Designing a two-helix minibinder against adenine methyltransferase

The target is an adenine methyltransferase, possibly one domain of it.

Target sequence: MSNDLWATPPEVFNALDKEFCFGFDVCAEHETAKCPDYWTIEDDALSKYWPEDALSHIPGAGLIEMGALWVNPPYSNIKPWVEKAIEAQLNGRMTVMLVMCDPSVKWFSLAQKYASEIRFITDGRLAFIKNGVPQKGNNKGSVIFVFDPHRVSAGHVSFVTREALMTKGQINKLEVAA
Starting binder sequence: NDDDEERELEEQIRRKIRKLRELIKRHKGSPDNDEDSERRFRRQVFKLIRQIIRLRKKLWRMRLERKRREQ

In silico complex, binder last:
């Protein structure tokens, strides 16, 4: 009934951000947003046209379309978010979606049909953050869908361990200083 | 310290935005752009945009962390 937005662990986002360079977080809360440009529930991302509306404000350059879209949707109603991600892909905007690994449901089958890459997170569950507190992992594990506009339906399957993802996303002192 | 690092990031962002504007201005001022020139221009623009995004996120995160510590 109500959406239950759980924040992605920062290390997971950071690891993927090194690869995809996210410019916009389409499904955030103010305290947990992963990008400086983001939508909250009040913006109603599902009513937007993502290729033209998910724009970054860059002082001196105006509003421009930049970077991939980060999508961590409410798990109570994933299908419309998959539909929006596919719409964005088919109209030239890359999205990367983190959802539960539940391959027997219809929204998974729909995502699989268009995805460029399906990346399974293996050997452990992610601990999502609710109200600043890490939670125990979800029942079904997690999967990453990449909707690349240049690789529609390429369907590449890949795997990353939970530990490798978390390690890659850690901020260390030398990287911050560089 | 945080103030010095934040100022440095702001300056880096300003430099890259200036470079982006200069690159766009130079490209618009070229009367005969072939396919190779157009491809190089797009590549340079995308590279700068990605750098700006990364620096902007870093600065934004630093400001959020400072704000959290002050509470």
């Amino acid at each position: 009934m109500s959406n239950d937005l759980w924040a992605t662990p920062p290390e997971v986002f950071n690891a993927l951000d090194k690869e995809f360079c996210f410019g916009f977080d389409v499904c955030a809360e103010h305290e947990t947003a992963k990008c400086p440009d983001y939508w909250t529930i009040e913006d109603d991302a599902l009513s937007k046209y993502w290729p033209e509306d998910a724009l970054s404000h860059i002082p001196g350059a105006g509003l421009i379309e930049m970077g991939a879209l980060w999508v961590n949707p409410p798990y109570s109603n994933i299908k419309p978010w998959v539909e929006k991600a596919i719409e964005a892909q088919l109209n030239g905007r890359m999205t990367v979606m983190l959802v539960m690994c539940d391959p027997s449901v219809k929204w998974f089958s729909l995502a699989q049909k268009y995805a460029s890459e399906i990346r399974f997170i293996t050997d452990g569950r992610l601990a999502f953050i609710k109200n600043g507190v890490p939670q125990k992992g979800n029942n079904k594990g997690s999967v990453i869908f990449v909707f690349d506009p240049h690789r529609v339906s390429a369907g590449h399957v890949s795997f990353v361990t939970r530990e490798a993802l978390m390690t890659k996303g850690q901020i260390n002192k030398l990287e911050v200083a560089a | 310290n945080d103030d010095d690092e934040e100022r440095e990031l702001e300056e880096q962002i300003r430099r890259k935005i200036r470079k982006l504007r200069e690159l766009i201005k130079r490209h618009k001022g070229s009367p005969d752009n072939d396919e190779d020139s157009e491809r190089r221009f797009r590549r340079q623009v995308f590279k700068l945009i990605r750098q700006i995004i990364r620096l902007r996120k870093k600065l934004w995160r630093m400001r959020l962390e400072r704000k959290r510590r002050e509470q």

The structures described here and the verdicts on stronger, weaker or unchanged binding all come from computation, not from experiment.

The first mutant carries one edit, I17K, in helix 1 of the binder. So here's the deal with the I17K variant: it is predicted to bind the target worse. I17 lies against the target's I58, and K17 still does. The contacts therefore don't explain the loss. The template stays as it is.

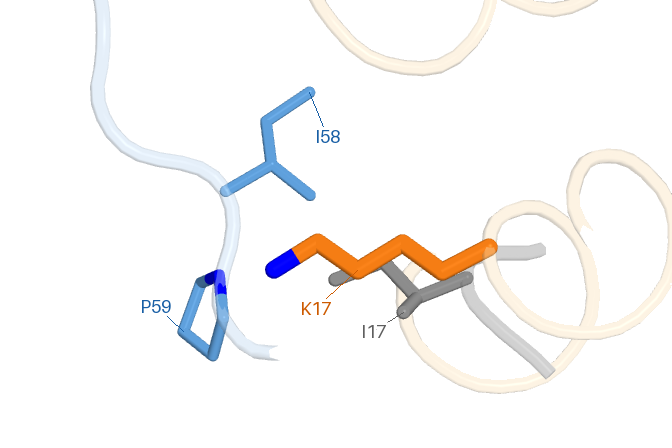
Close-up of I17K, with the old side chain in gray, the new one in orange and the target's I58 and P59 in blue. Only one of the repeated predictions is pictured each time, with dashes for its possible hydrogen bonds; the text follows the consensus of the predictions, so the two can differ.

The next mutant combines E5A in helix 1 with K57L and R61Q in helix 2. Looking at E5A/K57L/R61Q, the predicted binding verdict is strongly unfavorable, and the modelling no longer places the binder reliably. In the template, K57 forms a salt bridge with the target's D17, hydrogen-bonds to the backbone of F22 and lies on P36. R61 is only loosely near F13, N14, D17 and K34, and E5 has no steady contact. A likely reason is that leucine has no charge to offer D17, though the three edits are not separated. The template is unchanged.

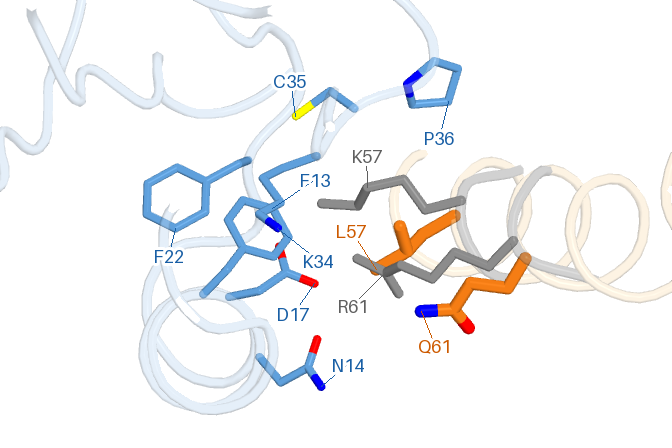
Close-up of K57L and R61Q, with the target's F13, N14, D17, F22, K34, C35 and P36.

I49K changes a helix 2 residue that rests on the target's M66. With I49K, the association of this binder with the target is predicted to improve. K49 keeps the contact with M66 and adds a hydrogen bond to the backbone of E65. Elsewhere, the binder's I17 now touches A61 and its R42 touches H150. Lysine probably suits this spot because its long chain can cover M66 while its charged end finds a polar partner. I49K is carried forward into the template.

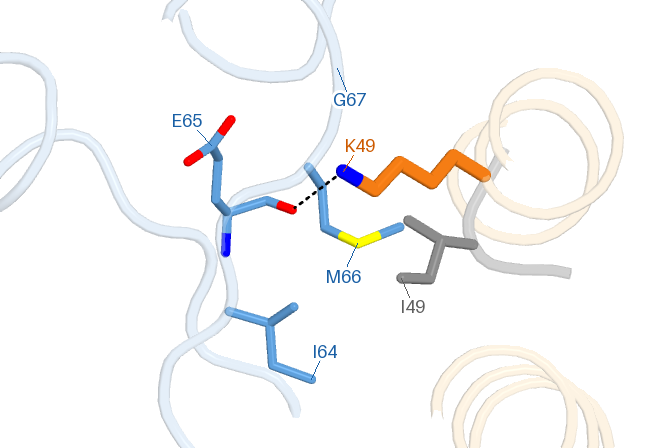
Close-up of I49K, with the target's I64, E65, M66 and G67.

K49Q/I52Q/I53H alters three helix 2 residues at once. The mutant yields a binder that, compared to the template, is predicted to grip the target less firmly. Q49 loses the hydrogen bond to E65 and sits only loosely by M66 and G67, while Q52 gives up I52's contact with M66 for a weak approach to E65. H53 leaves M66 but gains a hydrogen bond to D17 and touches F22 as well as C21. The binder also shifts, and its R56 loses the salt bridge with D37. Weaker nonpolar cover over M66 may be part of the cost. The template stays.

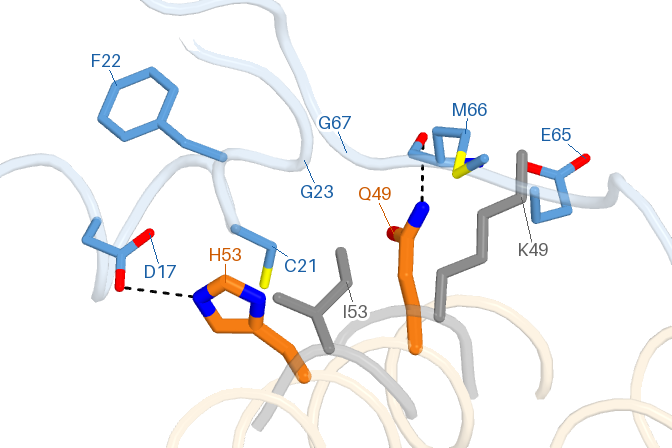
Close-up of I53H and K49Q, with the target's D17, C21, F22, G23, E65, M66 and G67.

R14Q/I53Y/L55R touches both helices. So here's the deal with this variant: it is predicted to bind the target worse. Y53 makes more contacts than I53 did, reaching F22, G23, P36, S56, I58 and M66 and hydrogen-bonding to D37 and the backbone of G23. R55 gains V176, while Q14 loses R14's loose approach to P59 and G60. But the binder shifts, and hydrogen bonds from its R21 to the A61 backbone and from its R50 to the K18 backbone disappear. One possibility is that tyrosine's bulk forces the shift. The template is kept.

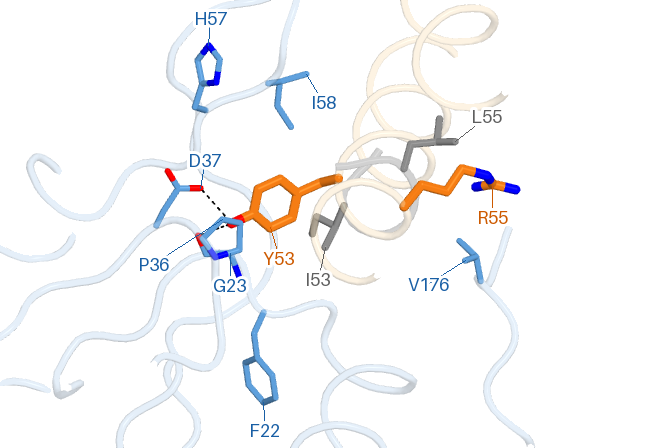
Close-up of I53Y and L55R, with the target's F22, G23, P36, D37, H57, I58 and V176.

F46H/R50K/R56V edits three helix 2 residues that all touch the target. Looking at this mutant, the predicted binding verdict is strongly unfavorable, with no dependable placement of the binder. In the template, F46 covers C21, R50 also lies on C21 and hydrogen-bonds to the K18 backbone, and R56 pairs with D37, hydrogen-bonds to the H57 backbone and rests on I58. Valine cannot replace the charge that R56 offers D37, which may matter most, but the edits came together. The template stands.

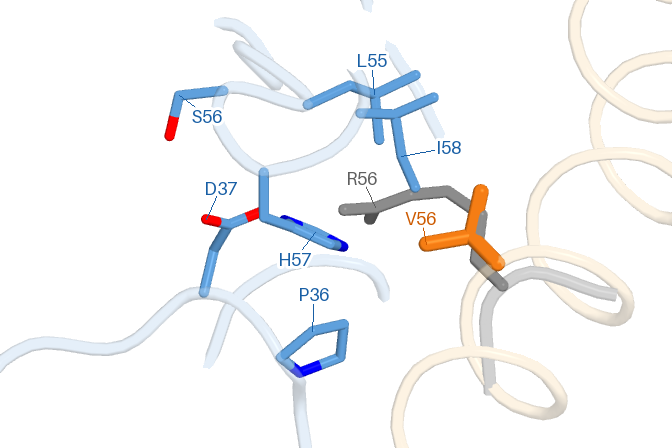
Close-up of R56V, with the target's P36, D37, S56, H57 and I58 and the binder's own L55.

D2M sits near the start of helix 1. With D2M, the association of this binder with the target is predicted to hold at about the same level. Neither D2 nor M2 has a steady contact with the target, which fits the flat result. The binder's R21 picks up a contact with A61, with no evident benefit. The template does not change.

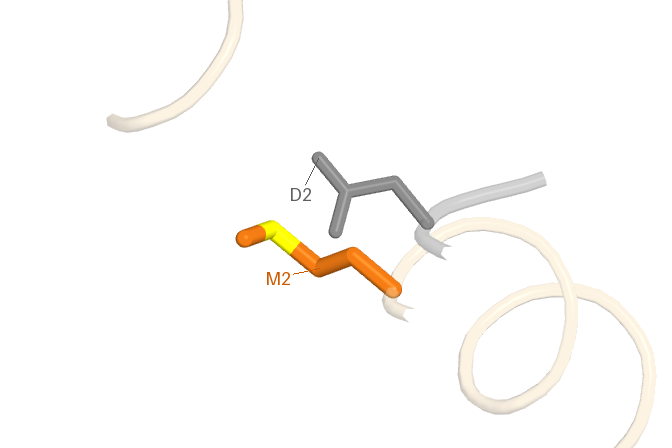
Close-up of D2M, with the old binder laid onto the new pose and no target residue close enough to be drawn.

I17Q/I53T/R66M spans both helices. The mutant yields a binder that, compared to the template, is predicted to grip the target more firmly. Q17 keeps I58 and gains P59 but leaves A61 and I64. T53 keeps C21 and leaves M66, and position 66 has no steady contact before or after. The binder shifts: R21 now hydrogen-bonds to the backbone of P59 instead of A61, and R54 gains a hydrogen bond to the K18 backbone as R50 loses its own. The smaller T53 may allow a better fit, but nothing here isolates it. All three edits join the template.

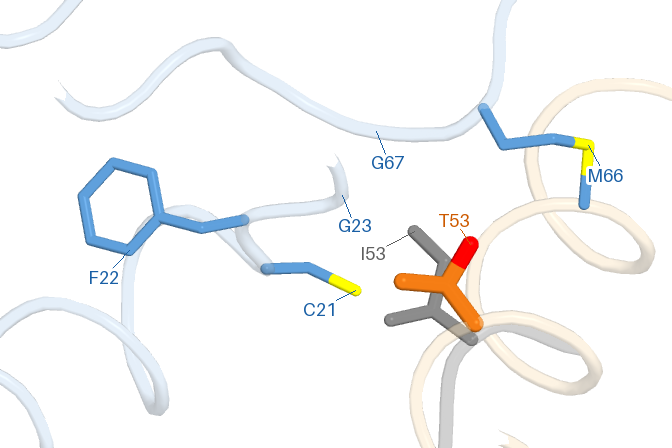
Close-up of I53T, with the target's C21, F22, G23, M66 and G67.

W60F replaces one aromatic with a smaller one in helix 2. So here's the deal with the W60F variant: it is predicted to bind the target about the same. W60 lies over A33, K34, C35 and P36; F60 keeps A33, C35 and P36 and trades K34 for Y38. The binder's K57 also reaches F13 and C35, and its R56 reaches P36. Both side chains offer a flat, nonpolar face, which probably explains the tie. The template keeps W60.

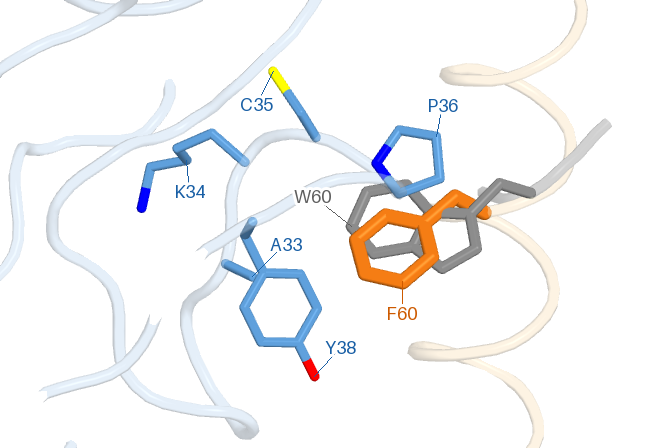
Close-up of W60F, with the target's A33, K34, C35, P36 and Y38.

K57W/K58H/W60Y edits the same stretch of helix 2. Looking at this mutant, the predicted binding verdict is strongly unfavorable, and no trustworthy pose comes out. In the template, K57 pairs with D17, hydrogen-bonds to the F22 backbone and lies on P36; W60 covers A33, K34, C35 and P36; K58 has no steady contact. Tryptophan carries no positive charge for D17, the likeliest weakness, though W60Y and K58H cannot be cleared. The template remains.

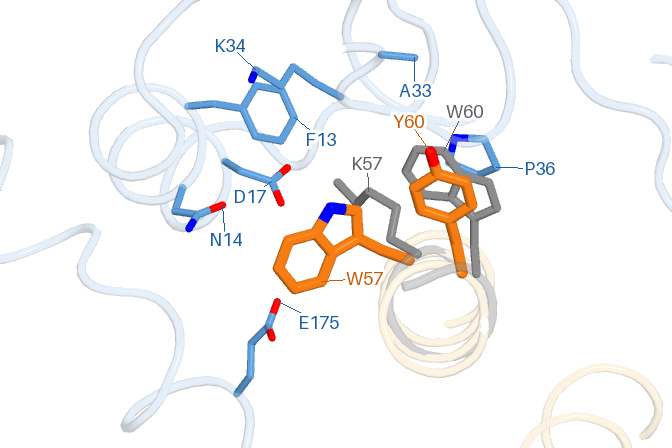
Close-up of K57W and W60Y laid onto the earlier design's pose, with the target's F13, N14, D17, A33, K34, P36 and E175.

K49R/R54I/W60F follows, all in helix 2. With these edits, the association of this binder with the target is predicted to deteriorate badly. R49 keeps both the hydrogen bond to the E65 backbone and the contact with M66, and F60 keeps A33, C35 and P36. I54, however, loses R54's hydrogen bond to the K18 backbone and only grazes C21. Since W60F alone is neutral, the loss of a polar side chain at 54 is a reasonable suspect. The template is unaltered.

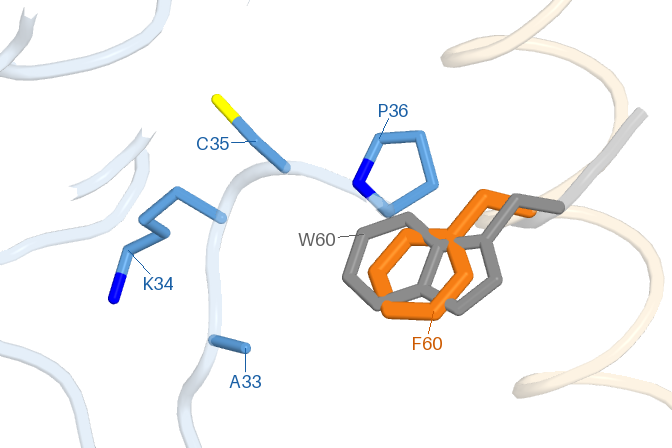
Close-up of W60F, with the target's A33, K34, C35 and P36.

R40E reverses a charge near the start of helix 2. It yields a binder that, compared to the template, is predicted to grip the target about as firmly. Position 40 has no steady target contact with either side chain, so a small effect is unsurprising. The binder's R50 gains a hydrogen bond to the E19 backbone, without visible gain. The template stays.

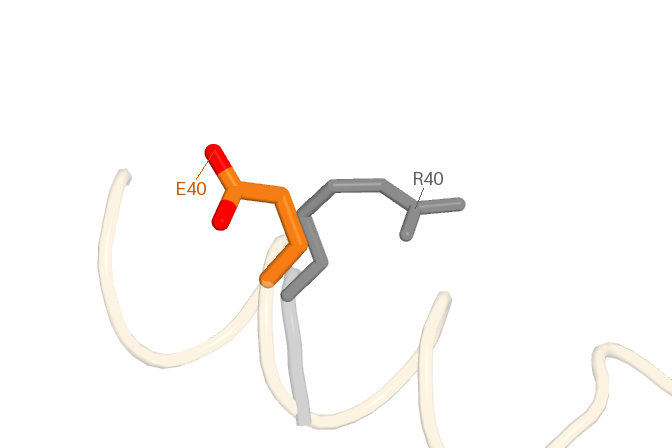
Close-up of R40E, with no target residue close enough to be drawn.

L20K/R50Q/K58P edits helix 1 once and helix 2 twice. So here's the deal with this variant: it is predicted to bind the target far worse, with no reliable pose. In the template, L20 is only loosely near I64, R50 lies on C21, and K58 has no steady contact. Proline tends to break helices, so K58P may do harm without touching the target, but the other two edits remain possible causes. The template holds.

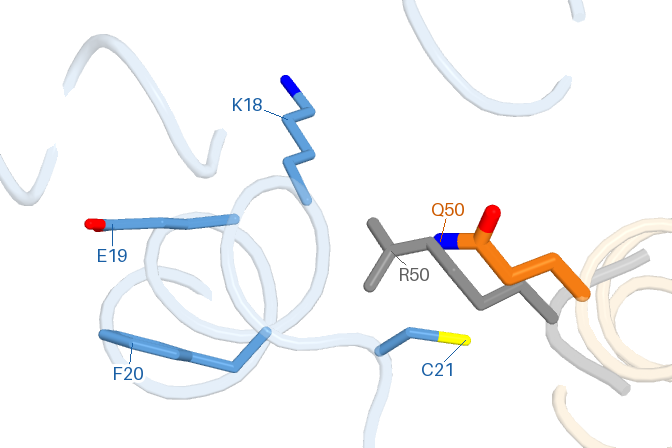
Close-up of R50Q laid onto the earlier design's pose, with the target's K18, E19, F20 and C21.

R54K/W60F/R61P changes three helix 2 residues. Looking at this mutant, the predicted binding verdict is strongly unfavorable, again without a pose to rely on. In the template, R54 hydrogen-bonds to the K18 backbone and lies on C21, R61 forms salt bridges with D17 and E175, and W60 covers A33 to P36. W60F is neutral alone, so suspicion falls on the other two, perhaps on proline inside a helix. The template is retained.

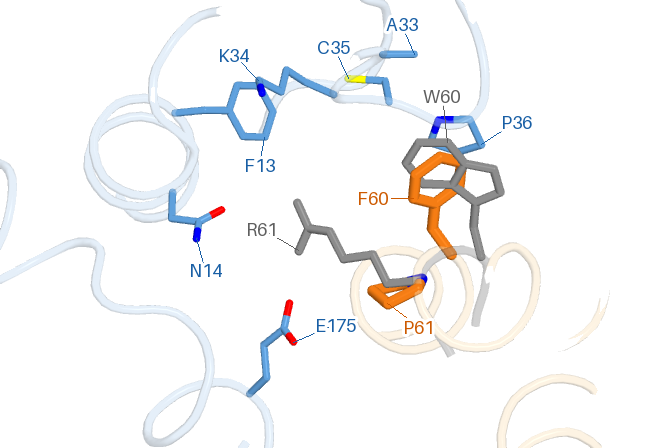
Close-up of W60F and R61P laid onto the earlier design's pose, with the target's F13, N14, A33, K34, C35, P36 and E175.

R21A/E38T/W60F pairs a helix 1 edit with two in helix 2. With these edits, the association of this binder with the target is predicted to improve. A21 gives up R21's hydrogen bond to the P59 backbone but still touches G60 and A61. Position 38 has no steady contact either way. F60 exchanges K34 for Y38, while K57 gains F13 and C35 and leaves P36, which R56 now touches. W60F alone is neutral, so the gain probably needs R21A, E38T or the combination; the contacts don't settle which. All three edits enter the template.

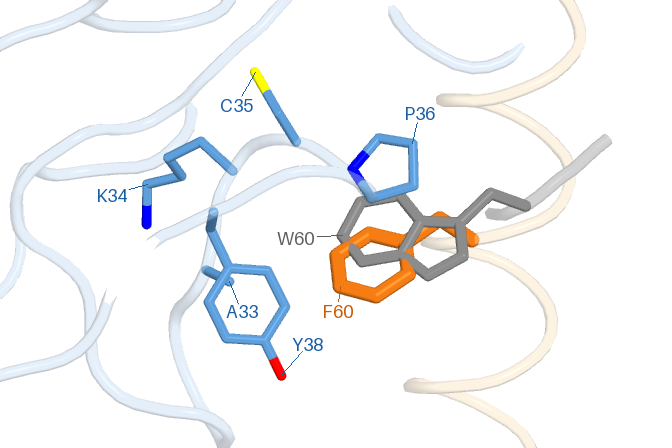
Close-up of W60F, with the target's A33, K34, C35, P36 and Y38.

R50P/K57E/R61I again falls in helix 2. The mutant yields a binder that, compared to the template, is predicted to grip the target far less firmly, and its placement is unreliable. In the template, R50 lies on C21, K57 pairs with D17, hydrogen-bonds to the F22 backbone and touches F13 and C35, and R61 has no steady contact. Glutamate would put a negative charge where K57 met the negative D17, a plausible cause, though R50P could also be to blame. The template stays.

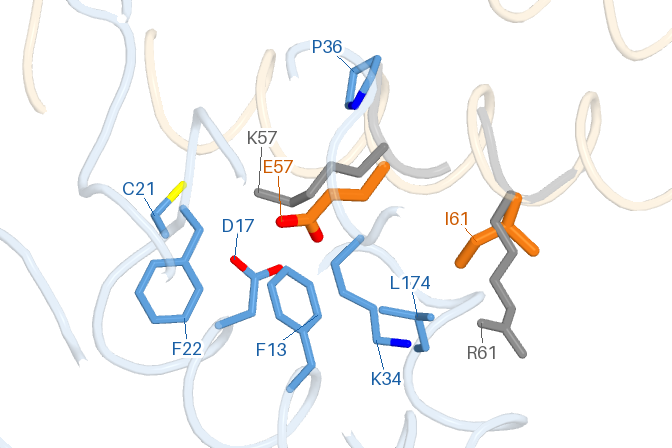
Close-up of K57E and R61I laid onto the earlier design's pose, with the target's F13, D17, C21, F22, K34, P36 and L174.

L20M/K57S/F60M alters three residues that touch the target. So here's the deal with this variant: it is predicted to bind the target far worse, with no pose to trust. In the template, L20 lies on M66, K57 has its D17 salt bridge and neighboring contacts, and F60 covers A33, C35, P36 and Y38. Serine is short and uncharged, so it probably cannot replace K57, but the shares of L20M and F60M are unknown. The template is unchanged.

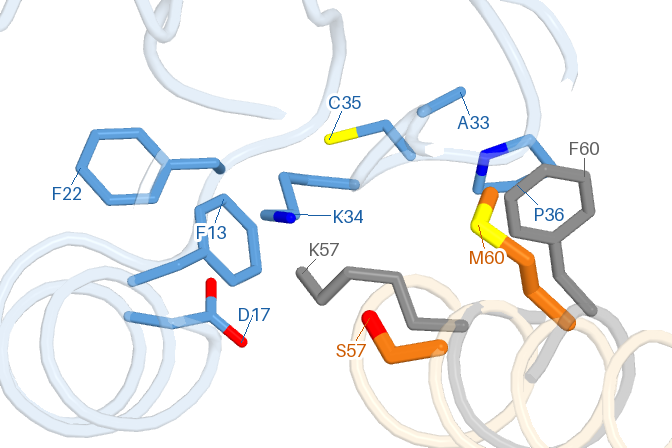
Close-up of K57S and F60M laid onto the earlier design's pose, with the target's F13, D17, F22, A33, K34, C35 and P36.

Q12M/Q17E/R61Q puts two edits in helix 1 and one in helix 2. Looking at this mutant, the predicted binding verdict is neutral. E17 touches I58 and P59 just as Q17 does, and position 12 has no steady contact before or after. Q61 gains a hydrogen bond to the A33 backbone, which brings no clear benefit. Largely preserved contacts fit the tie, and the template is not replaced.

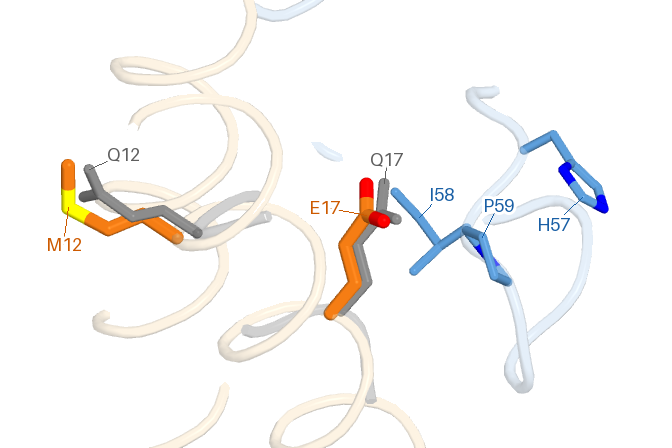
Close-up of Q17E and Q12M, with the target's H57, I58 and P59.

The overall best is therefore the R21A/E38T/W60F mutant, which also carries I49K, I17Q, I53T and R66M. It is predicted to bind far better than the starting design.

Final binder sequence: NDDDEERELEEQIRRKQRKLAELIKRHKGSPDNDEDSTRRFRRQVFKLKRQITRLRKKLFRMRLEMKRREQ

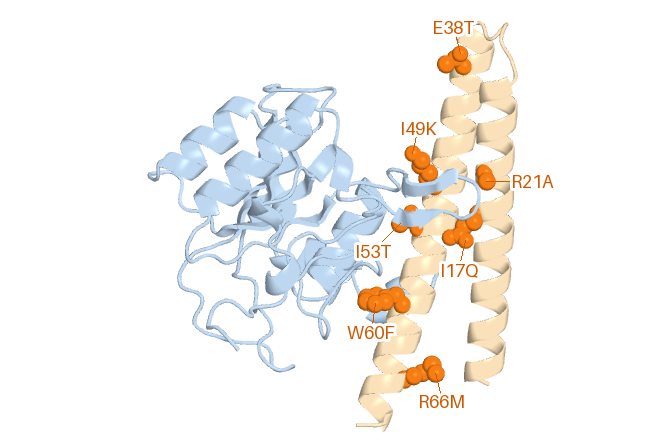
The whole final complex, with the target in pale blue, the binder in pale orange and the side chains that differ from the start as orange spheres.

What this target wants, as far as the predictions go, is a helix 2 that brings positive charge to its acidic residues and a flat aromatic to its loop. K57 is the clearest case: it meets D17 and the F22 backbone, and leucine, tryptophan, glutamate and serine there all appear in mutants that fail badly, though never alone. R56 plays a similar part at D37. At position 60, phenylalanine and tryptophan serve equally well over A33, C35 and P36; tyrosine and methionine were tried only alongside K57 edits, so they remain open.

Position 49 favors lysine, which covers M66 and reaches the E65 backbone. Arginine at 50 and 54 is best left alone, since every mutant that changes either is far worse, always with other edits present. The same caution covers F46 and L20. Position 53 appears to prefer small threonine to histidine or tyrosine, and position 21 accepts alanine, but both gains came in combinations. Position 17 takes glutamine or glutamate, while lysine was worse in the original design.

Proline within helix 2 is best avoided: at 50, 58 and 61 it appears only in mutants that fail badly. Position 61 does tolerate glutamine in the final design. Positions 2 and 40, which don't touch the target, can change with little predicted effect, so effort is better spent on the residues that do.